# Mutations in a minibinder against the plasmid stabilization protein ParE

The binder covered a largely helical surface of ParE, a plasmid stabilization system protein from Pseudomonadota, where hydrophobic side chains lay among charged ones. The 91-residue minibinder met this surface mainly through its first and third helices. All structures and binding effects described here were computed, and none was tested experimentally.

Target sequence: MQLEWTQFALQDVERLSKFLFIRNPEAARKVVIMLADAPEMLLLHPQVGPPDESWYPREVRSLFVGSYEMIYELTDSHIIILRIWHTKEDR

Starting binder sequence: MTKDEKIEDEAYELAREAFDIFLKALLGKKSGKASLKELKKDLKELKKLHKKFRKAAKKVEDEDVANQLSKYLGSFEKLVDEAEELLEALQ

This is the structural model for those sequences.
Amino acid sequence: MQLEWTQFALQDVERLSKFLFIRNPEAARKVVIMLADAPEMLLLHPQVGPPDESWYPREVRSLFVGSYEMIYELTDSHIIILRIWHTKEDR
Amino acid sequence: MTKDEKIEDEAYELAREAFDIFLKALLGKKSGKASLKELKKDLKELKKLHKKFRKAAKKVEDEDVANQLSKYLGSFEKLVDEAEELLEALQ
Repeated sequence: MQLEWTQFALQDVERLSKFLFIRNPEAARKVVIMLADAPEMLLLHPQVGPPDESWYPREVRSLFVGSYEMIYELTDSHIIILRIWHTKEDR
Repeated sequence: MTKDEKIEDEAYELAREAFDIFLKALLGKKSGKASLKELKKDLKELKKLHKKFRKAAKKVEDEDVANQLSKYLGSFEKLVDEAEELLEALQ
């Protein structure tokens, strides 16, 4: 099982952390490390996140990390981080 | 704007540049898109920005500005430490 990041997911981390940096540089540092490391648990527990059936037939799930939601897709061979949102953010 | 306030603005921009470099390095490593050569280059540039920050901070005479710069400096040092850890993990 391999963990991959889409370009959109990488851009989401950049967007969220740069917004936070303006207000609190130390918090921004901690958040980017937390978000970068959080998906590692999915290698052990790939189905831990609740599914979003609206993506059917793709298996898409959410991993909640602090105030953030990481949207991921699970395939036979990959865990793919698709998007990352702040939980109070409109989608 | 006072001399010390101008130094504070310059120091903030150095800290932001450092954060942007650290973020690129972190996400590059986690996504598998960064090479060892690129991480070494990023760490070298981060250390260069840290040195510039320290030089700017030494010029400050106002105690309130000095206290604020000390907070940025602490966060900056942690960024350098963590970038070094990223590089060590690849070697």

Each mutant was made from the best design so far and compared with it.

## L79G

Following L79G, the complex showed impaired predicted binding. Leu79, in binder helix 3, had rested against target Arg29, which glycine only grazed. Removing the side chain probably left the arginine's aliphatic stem less covered, and glycine may also have destabilized the helix.

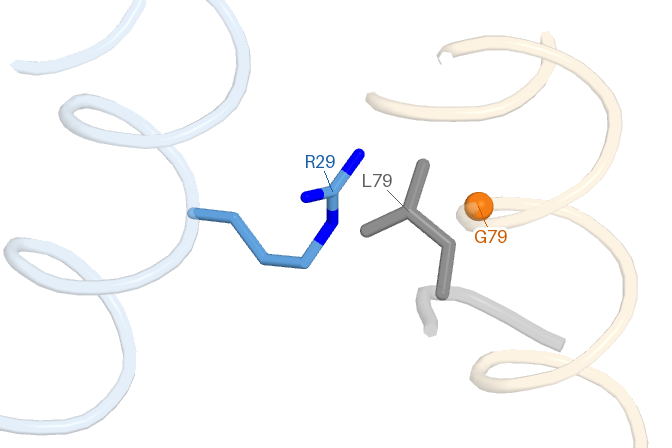
L79G beside target Arg29, with the old side chain in gray, the new one in orange and target residues in blue. Here and below, any dashes link polar atoms that lie close in one sampled model; the text goes by what most predictions agree on, which may be fewer bonds.

## L26W

L26W was predicted to bind far more loosely than the best design so far. In helix 1, tryptophan touched target Val32, Ile33 and Ala36, just as leucine had. The contacts therefore did not explain the loss, although the bulky indole may have fitted poorly against this patch.

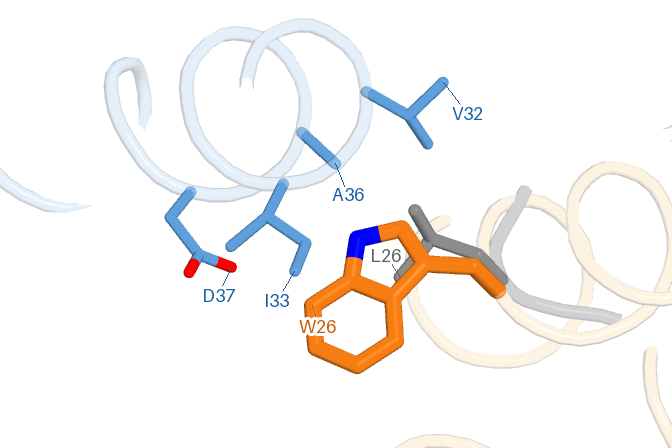
L26W with target Val32, Ile33, Ala36 and Asp37.

## R16L

With R16L, predicted binding stayed about the same. Both side chains at this helix 1 position lay against target Phe21, suggesting that the contact needed no positive charge. Binder Phe19 and Asp20 gained contact with target Lys18, while binder Ser75 lost its hydrogen bond to target Glu26.

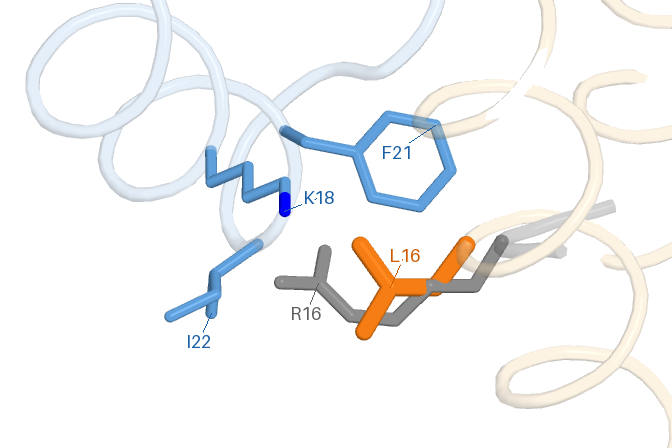
R16L with target Lys18, Phe21 and Ile22.

## S31L

Following S31L, modeled binding was weaker. Serine and leucine at this helix 1 position both touched target Leu10, so the larger hydrophobic group found no new partner. The contacts offered no clear reason for the decline.

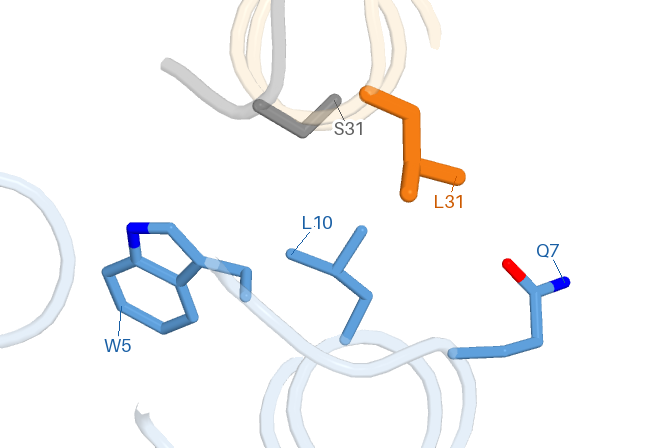
S31L with target Trp5, Gln7 and Leu10.

## E82W

The E82W mutant was expected to be a far weaker binder. Glu82, in helix 3, had formed a salt bridge with target Arg29 and touched target Ile33. Tryptophan kept only the Ile33 contact. Losing the charge pair was a likely cause, though the added bulk may have contributed.

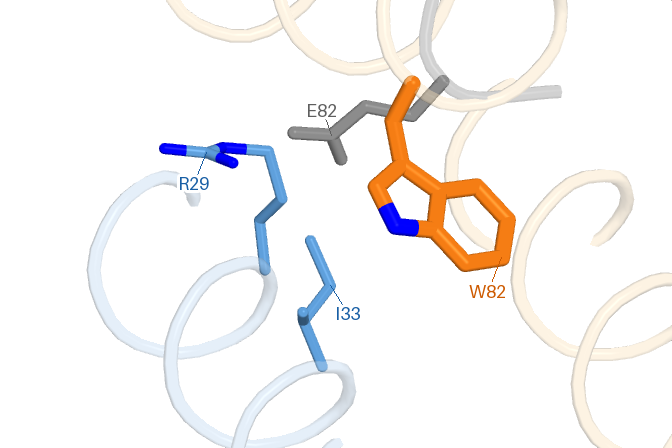
E82W with target Arg29 and Ile33.

## L26P

With L26P, predicted binding fell sharply. Proline still met target Val32 and Ile33 but no longer reached Ala36. It also lacks the backbone amide hydrogen needed within a helix and may have distorted helix 1. Together with L26W, this suggested that the site required leucine's size and shape.

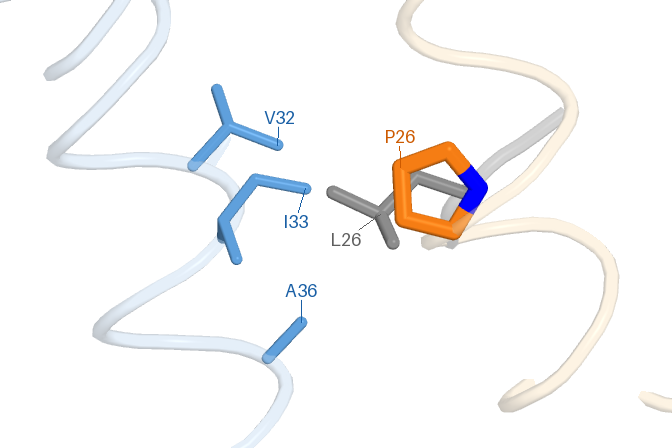
L26P with target Val32, Ile33 and Ala36.

## R16E

Following R16E, computed binding was essentially unchanged. Glutamate lay against target Phe21 as arginine had, although binder Tyr12 lost contact with that ring. Positive, neutral and negative residues thus fared alike at position 16, presumably because each supplied enough aliphatic surface.

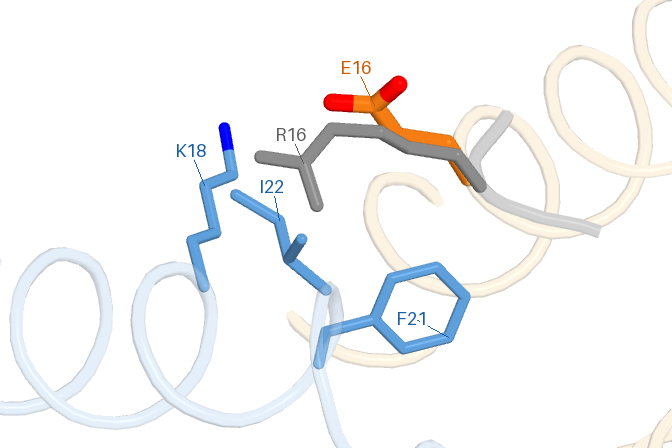
R16E with target Lys18, Phe21 and Ile22.

## S31R

S31R was probably indistinguishable from the best design so far in predicted affinity. Arginine retained serine's contact with target Leu10 and added a hydrogen bond to target Gln7. Binder Lys30 gained a hydrogen bond to the backbone of target Ala36 but lost its salt bridge to Asp37, and binder Leu26 and Leu27 each lost some hydrophobic contact. These changes may have offset one another.

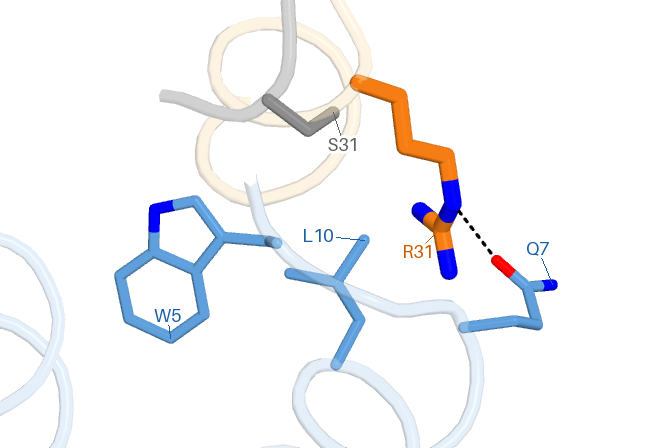
S31R with target Trp5, Gln7 and Leu10.

## F19Q

With F19Q, predicted binding dropped steeply. Phe19, in helix 1, had nestled among target Ser17, Phe21, Ala28 and Val32. The mutant could not be placed reliably on the target, so its contacts were unknown. Polar glutamine was probably a poor substitute for an aromatic anchor in this mostly nonpolar site.

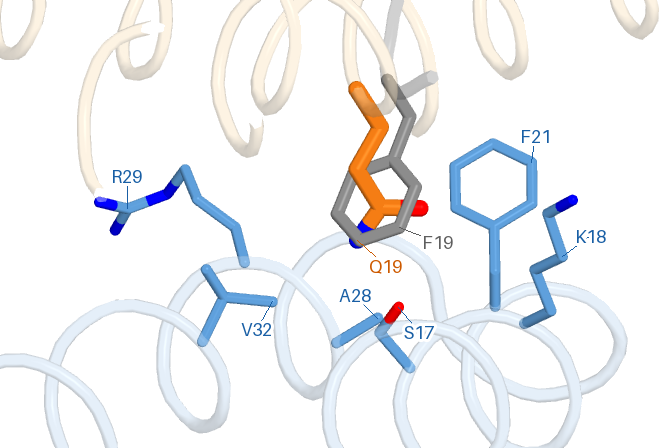
F19Q with target Ser17, Lys18, Phe21, Ala28, Arg29 and Val32.

## L79M

Following L79M, the complex showed improved predicted binding. Methionine lay against target Arg29, as leucine had, and binder Ser31 gained contact with target Trp5. The contacts did not settle the cause, but a longer, flexible side chain may have covered the arginine's stem better, consistent with the loss seen for glycine. The mutation was carried forward.

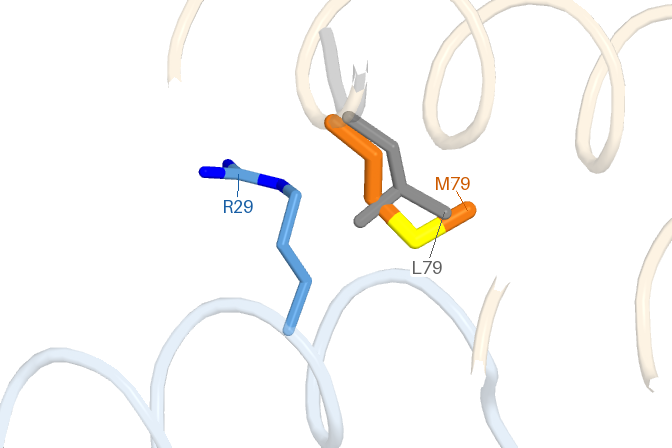
L79M beside target Arg29.

## S31R revisited

In the L79M background, S31R was again predicted to bind about as well as the best design so far. Serine had touched target Trp5 and Leu10, whereas arginine kept Leu10 and formed a salt bridge with target Glu14. Binder Lys30 again lost its salt bridge to target Asp37, possibly canceling the gain. Polar partners nearby may explain why arginine was tolerated here when leucine was not.

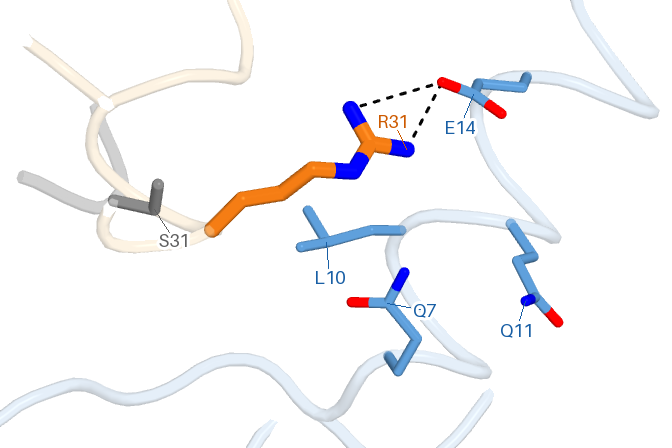
S31R with target Gln7, Leu10, Gln11 and Glu14, with the previous binder overlaid on the new pose.

## S75R

With S75R, predicted binding went down. In helix 3, both serine and arginine touched target Glu26, but arginine formed no salt bridge with it. The contacts left the decline unexplained, although a long cation may have been unfavorable near target Arg29.

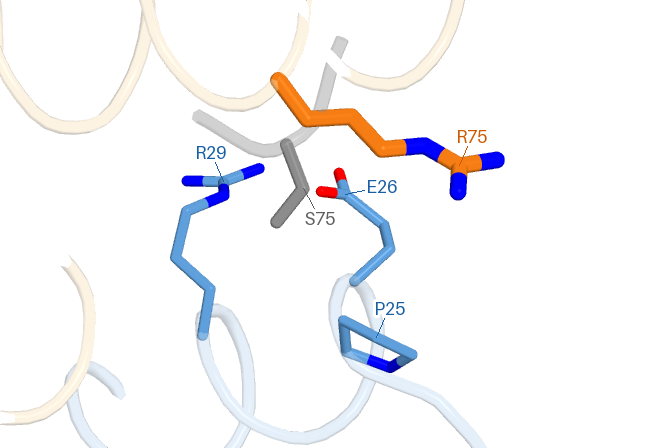
S75R with target Pro25, Glu26 and Arg29.

## L27I

Following L27I, modeled binding was severely impaired. Leu27, in helix 1, had touched target Leu10 and Val13. Isoleucine kept Leu10 but exchanged Val13 for Trp5 and Ala36. Binder Asp20 came close to the like-charged target Glu14, and binder Arg16, Ser31 and Glu82 each lost contact with a hydrophobic partner. Such scattered changes suggested that the β-branched side chain had shifted how the binder sat.

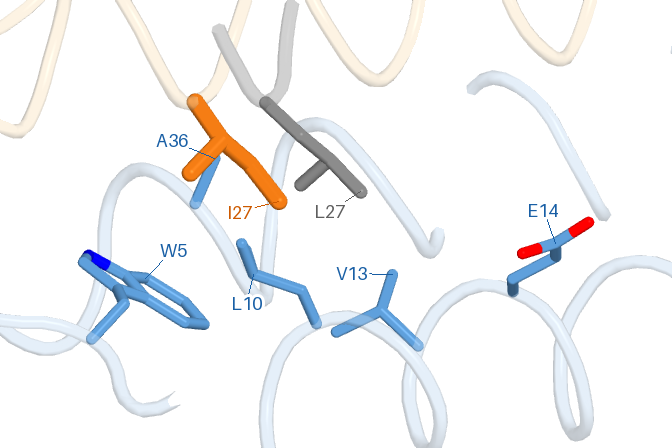
L27I with target Trp5, Leu10, Val13, Glu14 and Ala36.

## S75T

S75T was predicted to bind more tightly than the best design so far. Serine had touched only target Glu26, whereas threonine hydrogen-bonded to it and also met target Pro25 and Arg29. The added methyl group probably filled a small gap while the hydroxyl served the carboxylate, a compact fit that arginine could not offer. This mutation was retained alongside L79M.

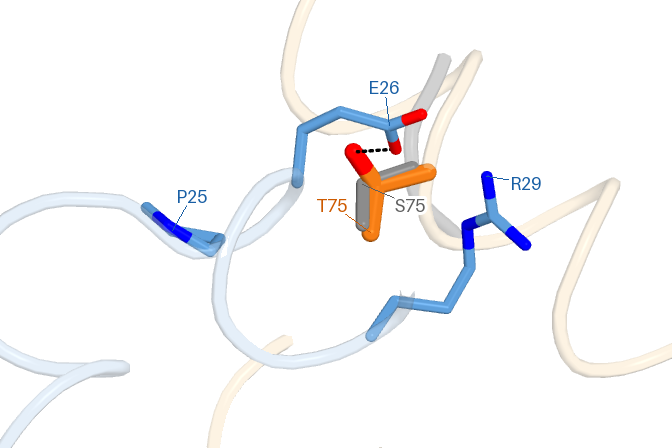
S75T with target Pro25, Glu26 and Arg29.

## L23I

With L23I, computed binding decreased. Both residues at this helix 1 position touched target Glu14, Lys18 and Val32. Elsewhere, contacts around target Phe21 were rearranged, binder Ser31 lost target Leu10, and binder Glu82 lost target Ile33. As at position 27, branching near the backbone may have disturbed the fit, though the penalty was smaller.

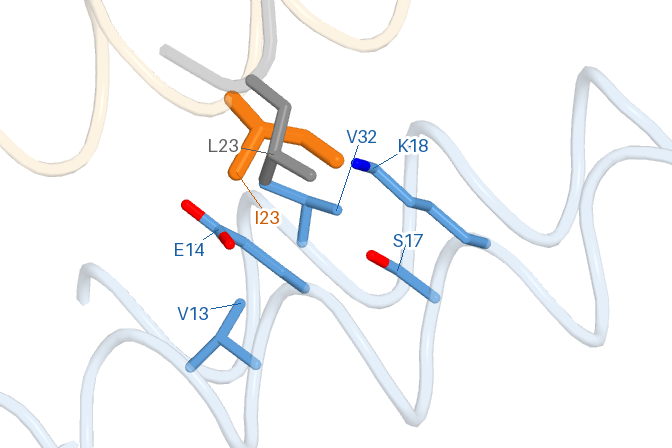
L23I with target Val13, Glu14, Ser17, Lys18 and Val32.

## E61K

Following E61K, the complex showed no clear change in predicted binding. Neither residue in this binder loop made a persistent contact with ParE, which probably explained why charge reversal mattered little.

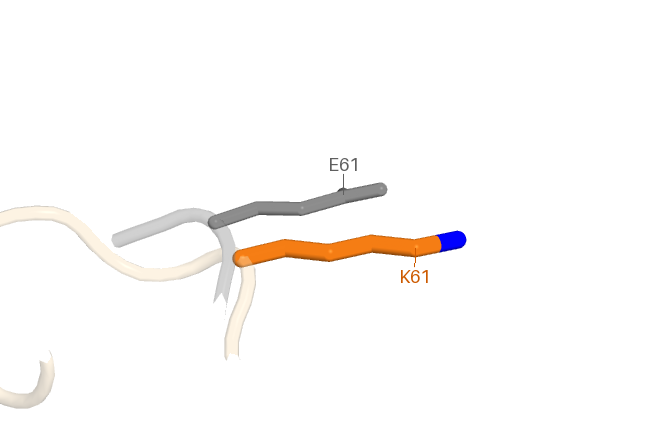
E61K, with no target residue near enough to be drawn.

## The final design

The best design overall was S75T/L79M. It was predicted to bind far better than the starting design, and its interface was modeled with confidence.

Final binder sequence: MTKDEKIEDEAYELAREAFDIFLKALLGKKSGKASLKELKKDLKELKKLHKKFRKAAKKVEDEDVANQLSKYLGTFEKMVDEAEELLEALQ

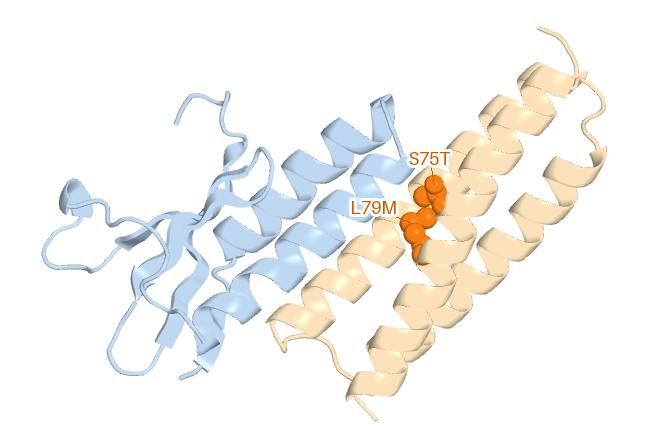
The final complex, with ParE in pale blue, the binder in pale orange and the side chains changed by S75T/L79M as orange spheres.

## What the predictions favored against ParE

On binder helix 1, the predictions favored aromatic Phe19 beside target Phe21, Ala28 and Val32, and leucines at positions 23, 26 and 27 along the surface formed by target Leu10, Val13, Val32, Ile33 and Ala36. Binder Asp20 and Lys30 added salt bridges to target Lys18 and to Asp37 and Glu40, respectively, although neither was mutated.

On helix 3, they favored surrounding target Glu26 and Arg29 with a small hydroxyl-bearing threonine at position 75, a flexible hydrophobic methionine at 79 and an acidic glutamate at 82.

Binder positions 16 and 61 tolerated charge reversal, and position 31 accepted serine or arginine. The largest predicted penalties came from glutamine at 19, tryptophan or proline at 26, isoleucine at 27 and tryptophan at 82. The predictions also argued against isoleucine at 23, leucine at 31, arginine at 75 and glycine at 79.